The binder covered a largely nonpolar surface of tRNA 2-thiouridine synthesizing protein C from Desulfarculaceae, formed by several strands, a neighbouring helix and the end of the chain, with charged residues around its rim. All structures and outcomes described here were computed, and none was measured in an assay.

Target sequence: MEGIERVCILVNEPQDSWEGLRSTLGLLVENLWGACFFIDTTIELPAEKSEEEFQENLEMLDDLEGECYTNVKANADRFEFLEYLSLEEMVEKIKTYQIIVPF

Starting binder sequence: DKEFEEVFKELLKIAKELYREYVLKDGDPEEYYRAFEEEVEELSEKYGGDDVEAVKKIFGRIFINN

The predicted pose of the binder on its target:
Amino acid sequence: MEGIERVCILVNEPQDSWEGLRSTLGLLVENLWGACFFIDTTIELPAEKSEEEFQENLEMLDDLEGECYTNVKANADRFEFLEYLSLEEMVEKIKTYQIIVPF
Amino acid sequence: DKEFEEVFKELLKIAKELYREYVLKDGDPEEYYRAFEEEVEELSEKYGGDDVEAVKKIFGRIFINN
């Protein structure tokens, strides 16, 4: 496990929510340490995707030991495995990651 | 701190646009850093320099597949 890069994906637009989460899962499948941050945004799904699919992907991310945070309480209330942090707390978490993807 | 939040949100949007333009499309990360530094200098004129510098360090650690 030494040498695994810590990468986080930052999502700040509703239309990028699905692909941002999927990209985070892709990192974890590639044996990178990944996290997804939903920052000052609501979560919008493509017409073909359901709330249940988004929730299932969050659960999969948690199973793979990835992290998922938001500073919008409604997001955290809406989905399990999506933890609320203030923006200040999120920035401190983001600083612990070596690589940032402004998705 | 409203100024910090404004700086973070503005730089995140800028970083996202520059990342898509210079890293994802043609893979020239030097242009990302050059353009980003220019935007940071402009924001430093509008906001407190400490806040801008703190956020600048975050967005300097982008993923580059070279």

The starting design, the initial baseline, laid its first and third helices against this surface, and its tail paired backbone to backbone with target I100. Position numbers below refer to the binder.

Trial 1 changed F to W at position 4, which rested on target V91, and F to Y at position 59, which rested on target L10. The predicted effect was negative. The tryptophan also reached target E88, but the tyrosine only grazed L10, and position 63 lost its backbone bond to I100. A hydroxyl may suit the nonpolar L10 site poorly.

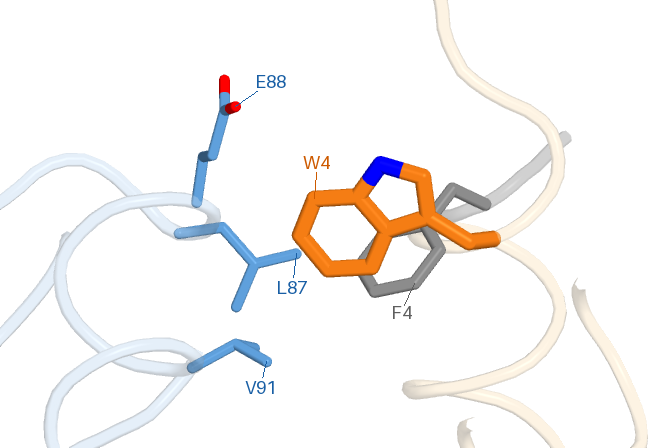
F to W at position 4 beside target L87, E88 and V91, with the old side chain gray, the new one orange and target residues blue. In every panel, a dashed line is a polar contact in that particular model; some don't hold up in repeat predictions, and the text doesn't count them.

Trial 2 changed F to L at position 4, E to Q at 5 and L to A at 12. The first two residues lay on target V91 and L87 respectively, and the leucine on L10, N12, I39 and P102. The calculation strongly disfavored the variant and found no reliable binding mode. Shrinking two hydrophobic side chains probably left the interface underfilled.

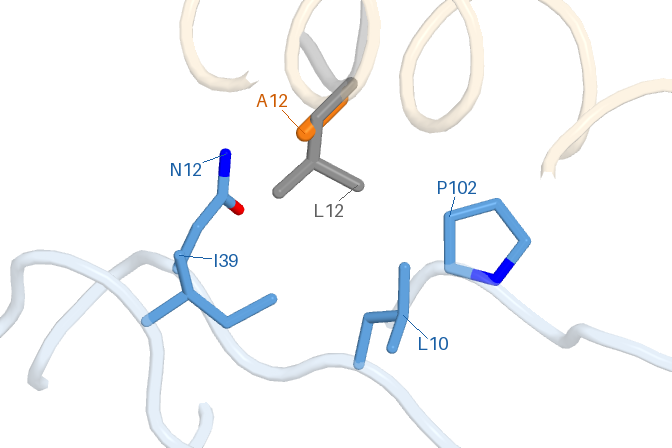
L to A at position 12, with target L10, N12, I39 and P102.

Trial 3 changed P to A at position 29, away from the target, R to K at 61 and I to V at 62. The arginine hydrogen-bonded to the backbone of target K95 and Y97, and the isoleucine touched P102. The predicted effect was neutral, and the baseline stayed. The lysine kept only the backbone pairing with I100 and the valine made glancing contacts, but binder F63 gained target V7 and V101, perhaps compensating.

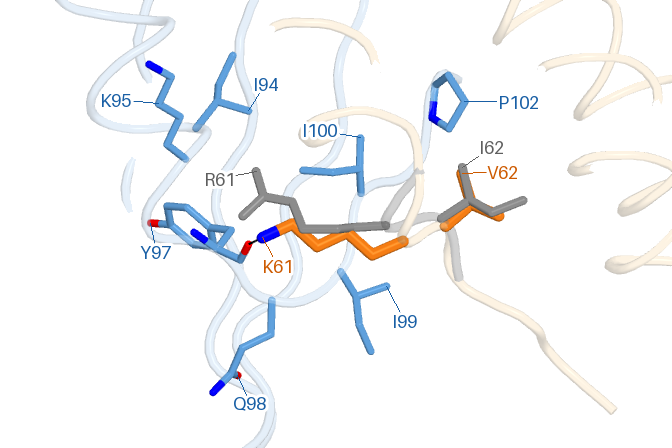
R to K at position 61 and I to V at 62, with target K95, Y97, I100 and P102.

Trial 4 changed L to E at position 12, between target L10 and I39, and R to N at 20, which formed a salt bridge with target D16 and bonded to the F103 backbone. Binding was predicted to be severely impaired, and the binder could not be placed confidently. Burying a carboxylate while removing a salt bridge was probably costly.

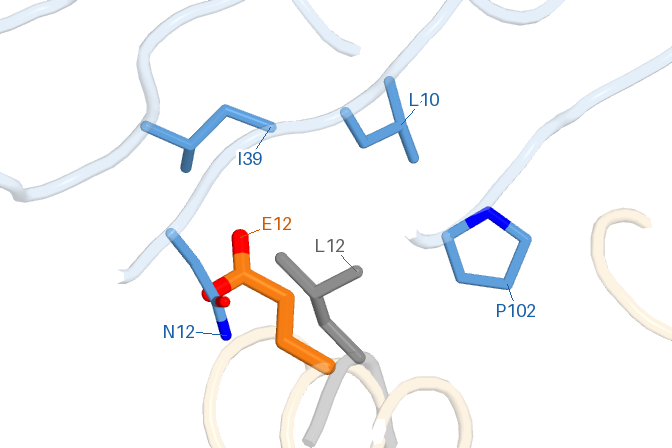
L to E at position 12, overlaid on the baseline pose, with target L10, N12, I39 and P102.

Trial 5 changed K to N at position 9, K to V at 13 and F to Y at 59. These residues respectively paired with target D40, brushed N12 and rested on L10. The predicted effect was strongly negative. No dependable complex emerged, possibly because the loss of the charge pair compounded a poorly suited tyrosine.

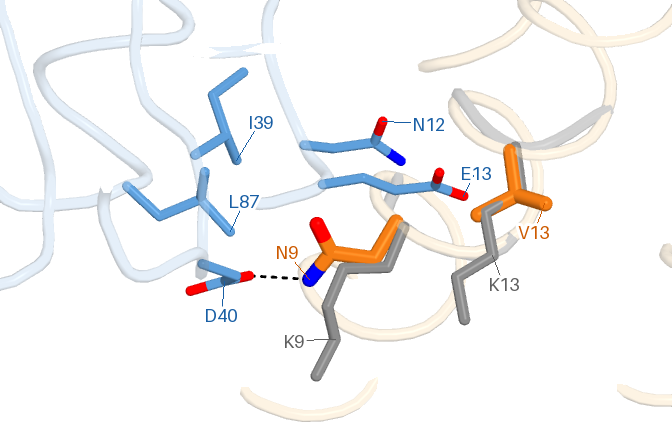
K to N at position 9 and K to V at 13, near target N12, E13 and D40.

Trial 6 changed F to L at position 8, which covered target I39, L87 and V91, along with R to I at 61 and F to W at 63, both paired with the target I100 backbone. The combination was heavily disfavored by the calculation, leaving the pose uncertain. It plausibly disturbed the helix packing and the tail at once.

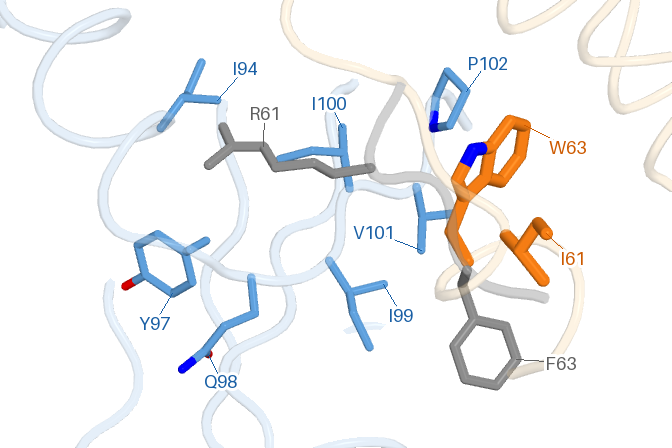
R to I at position 61 and F to W at 63, overlaid on the baseline pose, with target Y97, I99, I100 and V101.

Trial 7 changed A to F at position 15, against target P102, and R to Q at 61, which bonded to the target K95 and Y97 backbone. These changes were predicted to impair binding greatly, and no convincing arrangement was found. The ring may have been too large for the space beside P102, although the glutamine could have contributed.

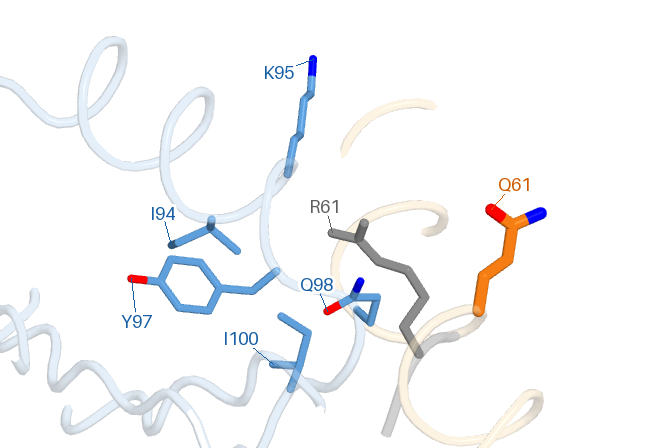
R to Q at position 61, overlaid on the baseline pose, with target K95, Y97 and I100.

Trial 8 changed V to I at position 7, which had no lasting target contact, and L to F at 12, which touched target L10, N12, I39 and P102. The calculation was essentially indifferent, so the baseline was retained. The phenylalanine kept those contacts and added V11, while position 9 stopped packing against D40. The site apparently had room for a larger hydrophobe.

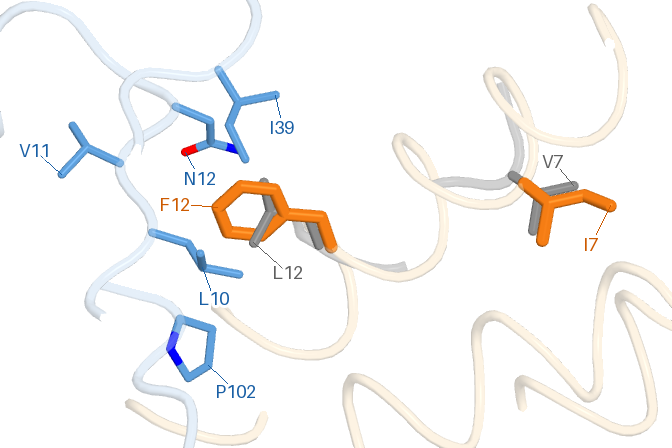
L to F at position 12 and V to I at 7, with target L10, V11, I39 and P102.

Trial 9 changed L to I at position 12, in that same site, and R to H at 20, the partner of target D16 and F103. A large negative effect was predicted. The isoleucine lost L10 and P102, and the histidine merely skimmed P102 and F103, although binder K16 gained a bond to the F103 backbone. Branching near the backbone and the missing salt bridge could each have been responsible.

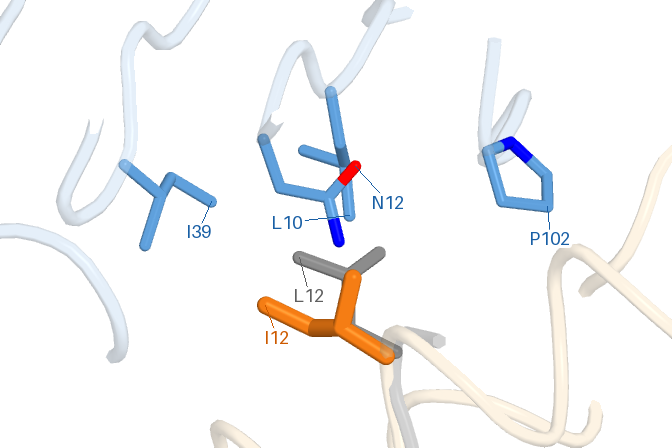
L to I at position 12, with target L10, N12, I39 and P102.

Trial 10 changed A to V at position 15, on target P102, and F to Y at 59, on target L10. The pair was strongly disfavored by the calculation. The valine still touched P102, but the tyrosine scarcely met L10, and binder F8 lost target I39. The extra bulk at 15 may have shifted the helix.

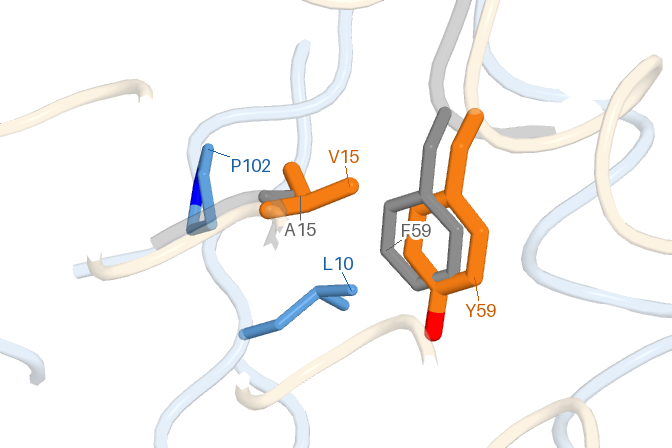
F to Y at position 59 and A to V at 15, with target L10 and P102.

Trial 11 changed D to N at position 1 and A to E at 54, neither in steady contact, and K to R at 9, the partner of target D40. The predicted effect was positive, and all three changes entered the baseline. The arginine kept the salt bridge and reached L87, the glutamate paired with K95 despite lying near E92, and the asparagine brushed E88. Better charge matching at the rim was a likely cause.

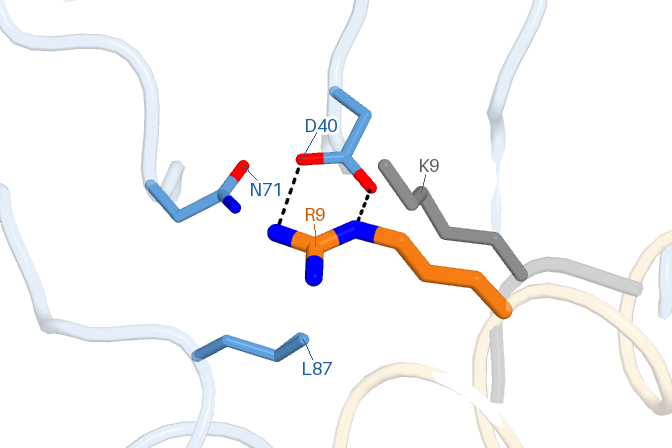
K to R at position 9, with target D40, N71 and L87.

Trial 12 changed E to L at position 5, E to I at 10 and F to R at 63. The first lay on target L87 near the like-charged E88, the second had no stable contact, and the third touched I99 and V101. This set was predicted to improve binding and became the baseline. The leucine packed against L87 and E88, probably relieving repulsion, and binder E54 no longer approached target E92. The arginine preserved the phenylalanine's contacts, including the I100 pairing, while the isoleucine stayed clear of the target.

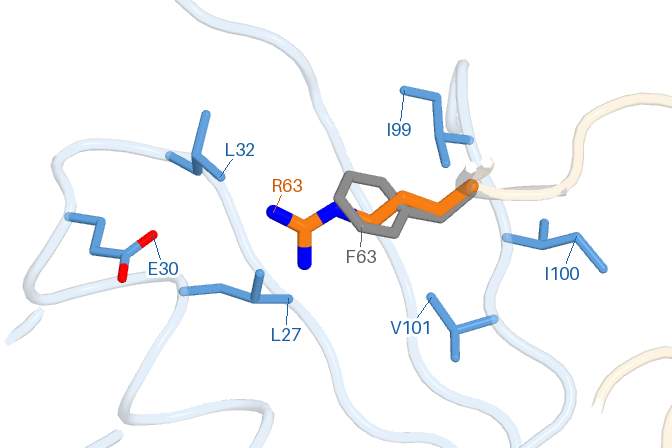
F to R at position 63, with target E30, I99, I100 and V101.

Trial 13 changed D to N at position 28 and D to E at 50, neither of which consistently touched the target. The calculation favored the variant, and both changes were carried forward. The new residues also lacked steady contacts, so the interface did not explain the gain.

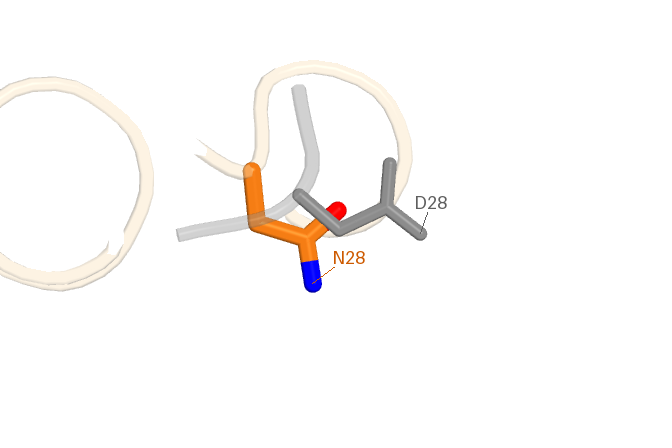
D to N at position 28, with no target residue near enough to be drawn.

Trial 14 changed L to F at position 12, then touching target L10, N12 and I39, and A to P at 15, on target P102. The predicted effect was sharply negative, with no trustworthy pose. Because phenylalanine had been tolerated in trial 8, the likelier cause was proline disrupting the helix.

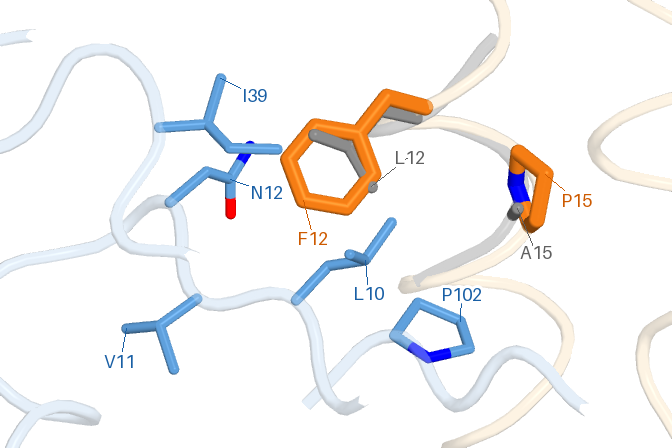
L to F at position 12 and A to P at 15, with target L10, I39 and P102.

Trial 15 changed A to F at position 15, Y to K at 19 and R to S at 61. The alanine met target P102, the tyrosine covered V101 and P102, and the arginine bonded to the I94, Y97 and I100 backbone. Predicted binding was greatly impaired. The phenylalanine hardly touched P102, the lysine bonded to its backbone, and the serine bonded only to that of Q98. Binder R20 also lost target D16 and F103, suggesting that this end of the helix had been displaced.

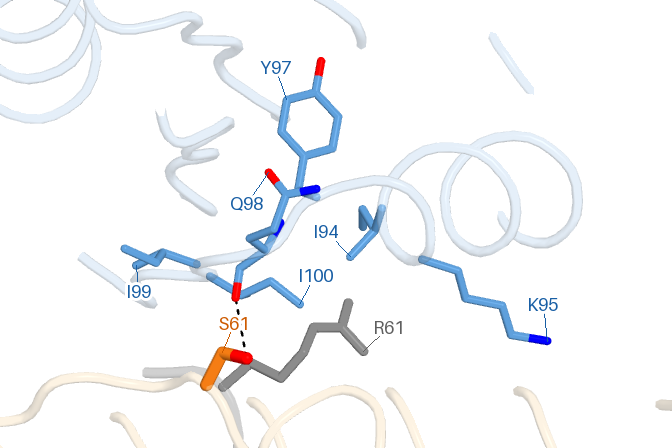
R to S at position 61, with target I94, Y97, Q98 and I100.

Trial 16 changed F to Y at position 8, L to R at 12 and A to K at 15, residues that together covered target L10, I39, L87, V91 and P102. The calculation weighed heavily against the variant and settled on no clear complex. A hydroxyl and two charges were probably incompatible with this nonpolar stretch.

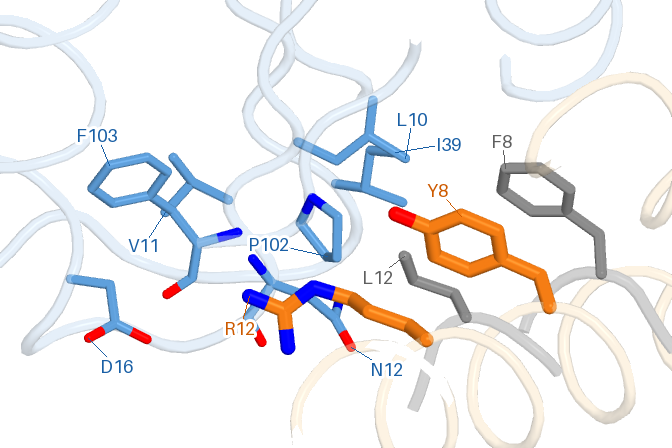
L to R at position 12 and F to Y at 8, with target L10, I39 and P102.

Trial 17 changed F to Y at position 4, on target V91, K to Q at 13, which grazed N12, and K to Y at 16, which bonded to N12 and formed a salt bridge with D16. The predicted effect was negative. Positions 4 and 13 kept their contacts, and the tyrosine at 16 hydrogen-bonded to N12, E13 and D16. These bonds may not have repaid the lost charge pair, and binder F59 also left target L10.

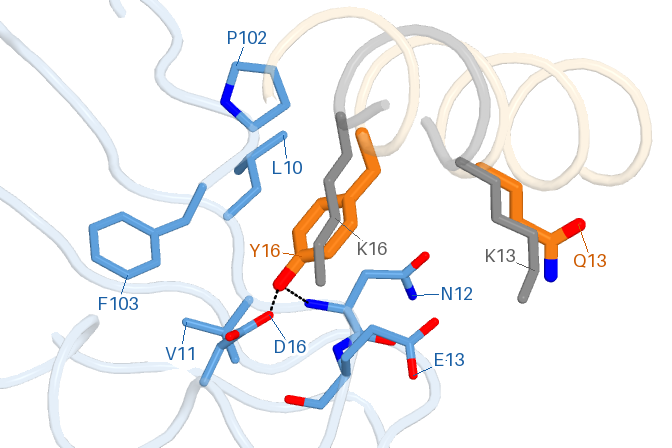
K to Y at position 16 and K to Q at 13, with target N12, E13, D16 and F103.

Trial 18 changed F to M at position 8 and L to K at 12, both packed against target I39 and its neighbours, and E to A at 54, the partner of target K95. The changes were predicted to impair binding severely, and the pose was unresolved. A buried charge, a lost ring and a broken salt bridge could all have contributed.

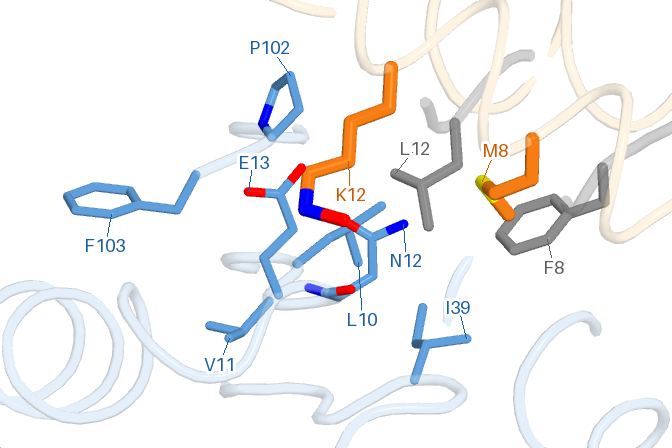
L to K at position 12 and F to M at 8, with target L10, I39 and P102.

The best design was that of trial 13, which also carried the changes from trials 11 and 12. It was strongly favored over the start by the calculation, and its interface was predicted with confidence.

Final binder sequence: NKEFLEVFRILLKIAKELYREYVLKDGNPEEYYRAFEEEVEELSEKYGGEDVEEVKKIFGRIRINN

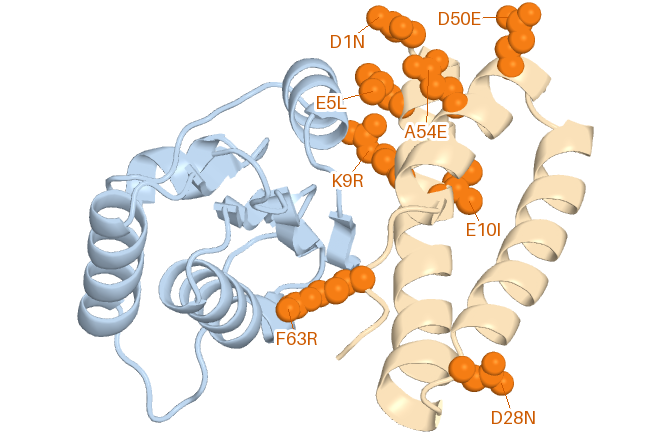
The final complex, with the target pale blue, the binder pale orange and side chains that differ from the start as orange spheres.

Because changes were made in groups, the preferences at single positions remained inferences. The predictions favored a nonpolar centre on the binder: phenylalanine at 4, 8 and 59 against target V91, I39, L87 and L10, leucine or phenylalanine at 12, and a small alanine at 15 beside P102, with tyrosine at 19 over V101 and P102. At the rim they favored complementary charges, with arginine at 9 for target D40, lysine at 16 and arginine at 20 for D16, and glutamate at 54 for K95, together with uncharged residues at 1 and 5 near E88. In the tail they favored backbone pairing with target I100, with arginine or lysine at 61 and arginine or phenylalanine at 63. The calculation disfavored variants with a charged, small or beta-branched residue at 12, anything larger than alanine at 15, tyrosine at 59, or the loss of a rim salt bridge.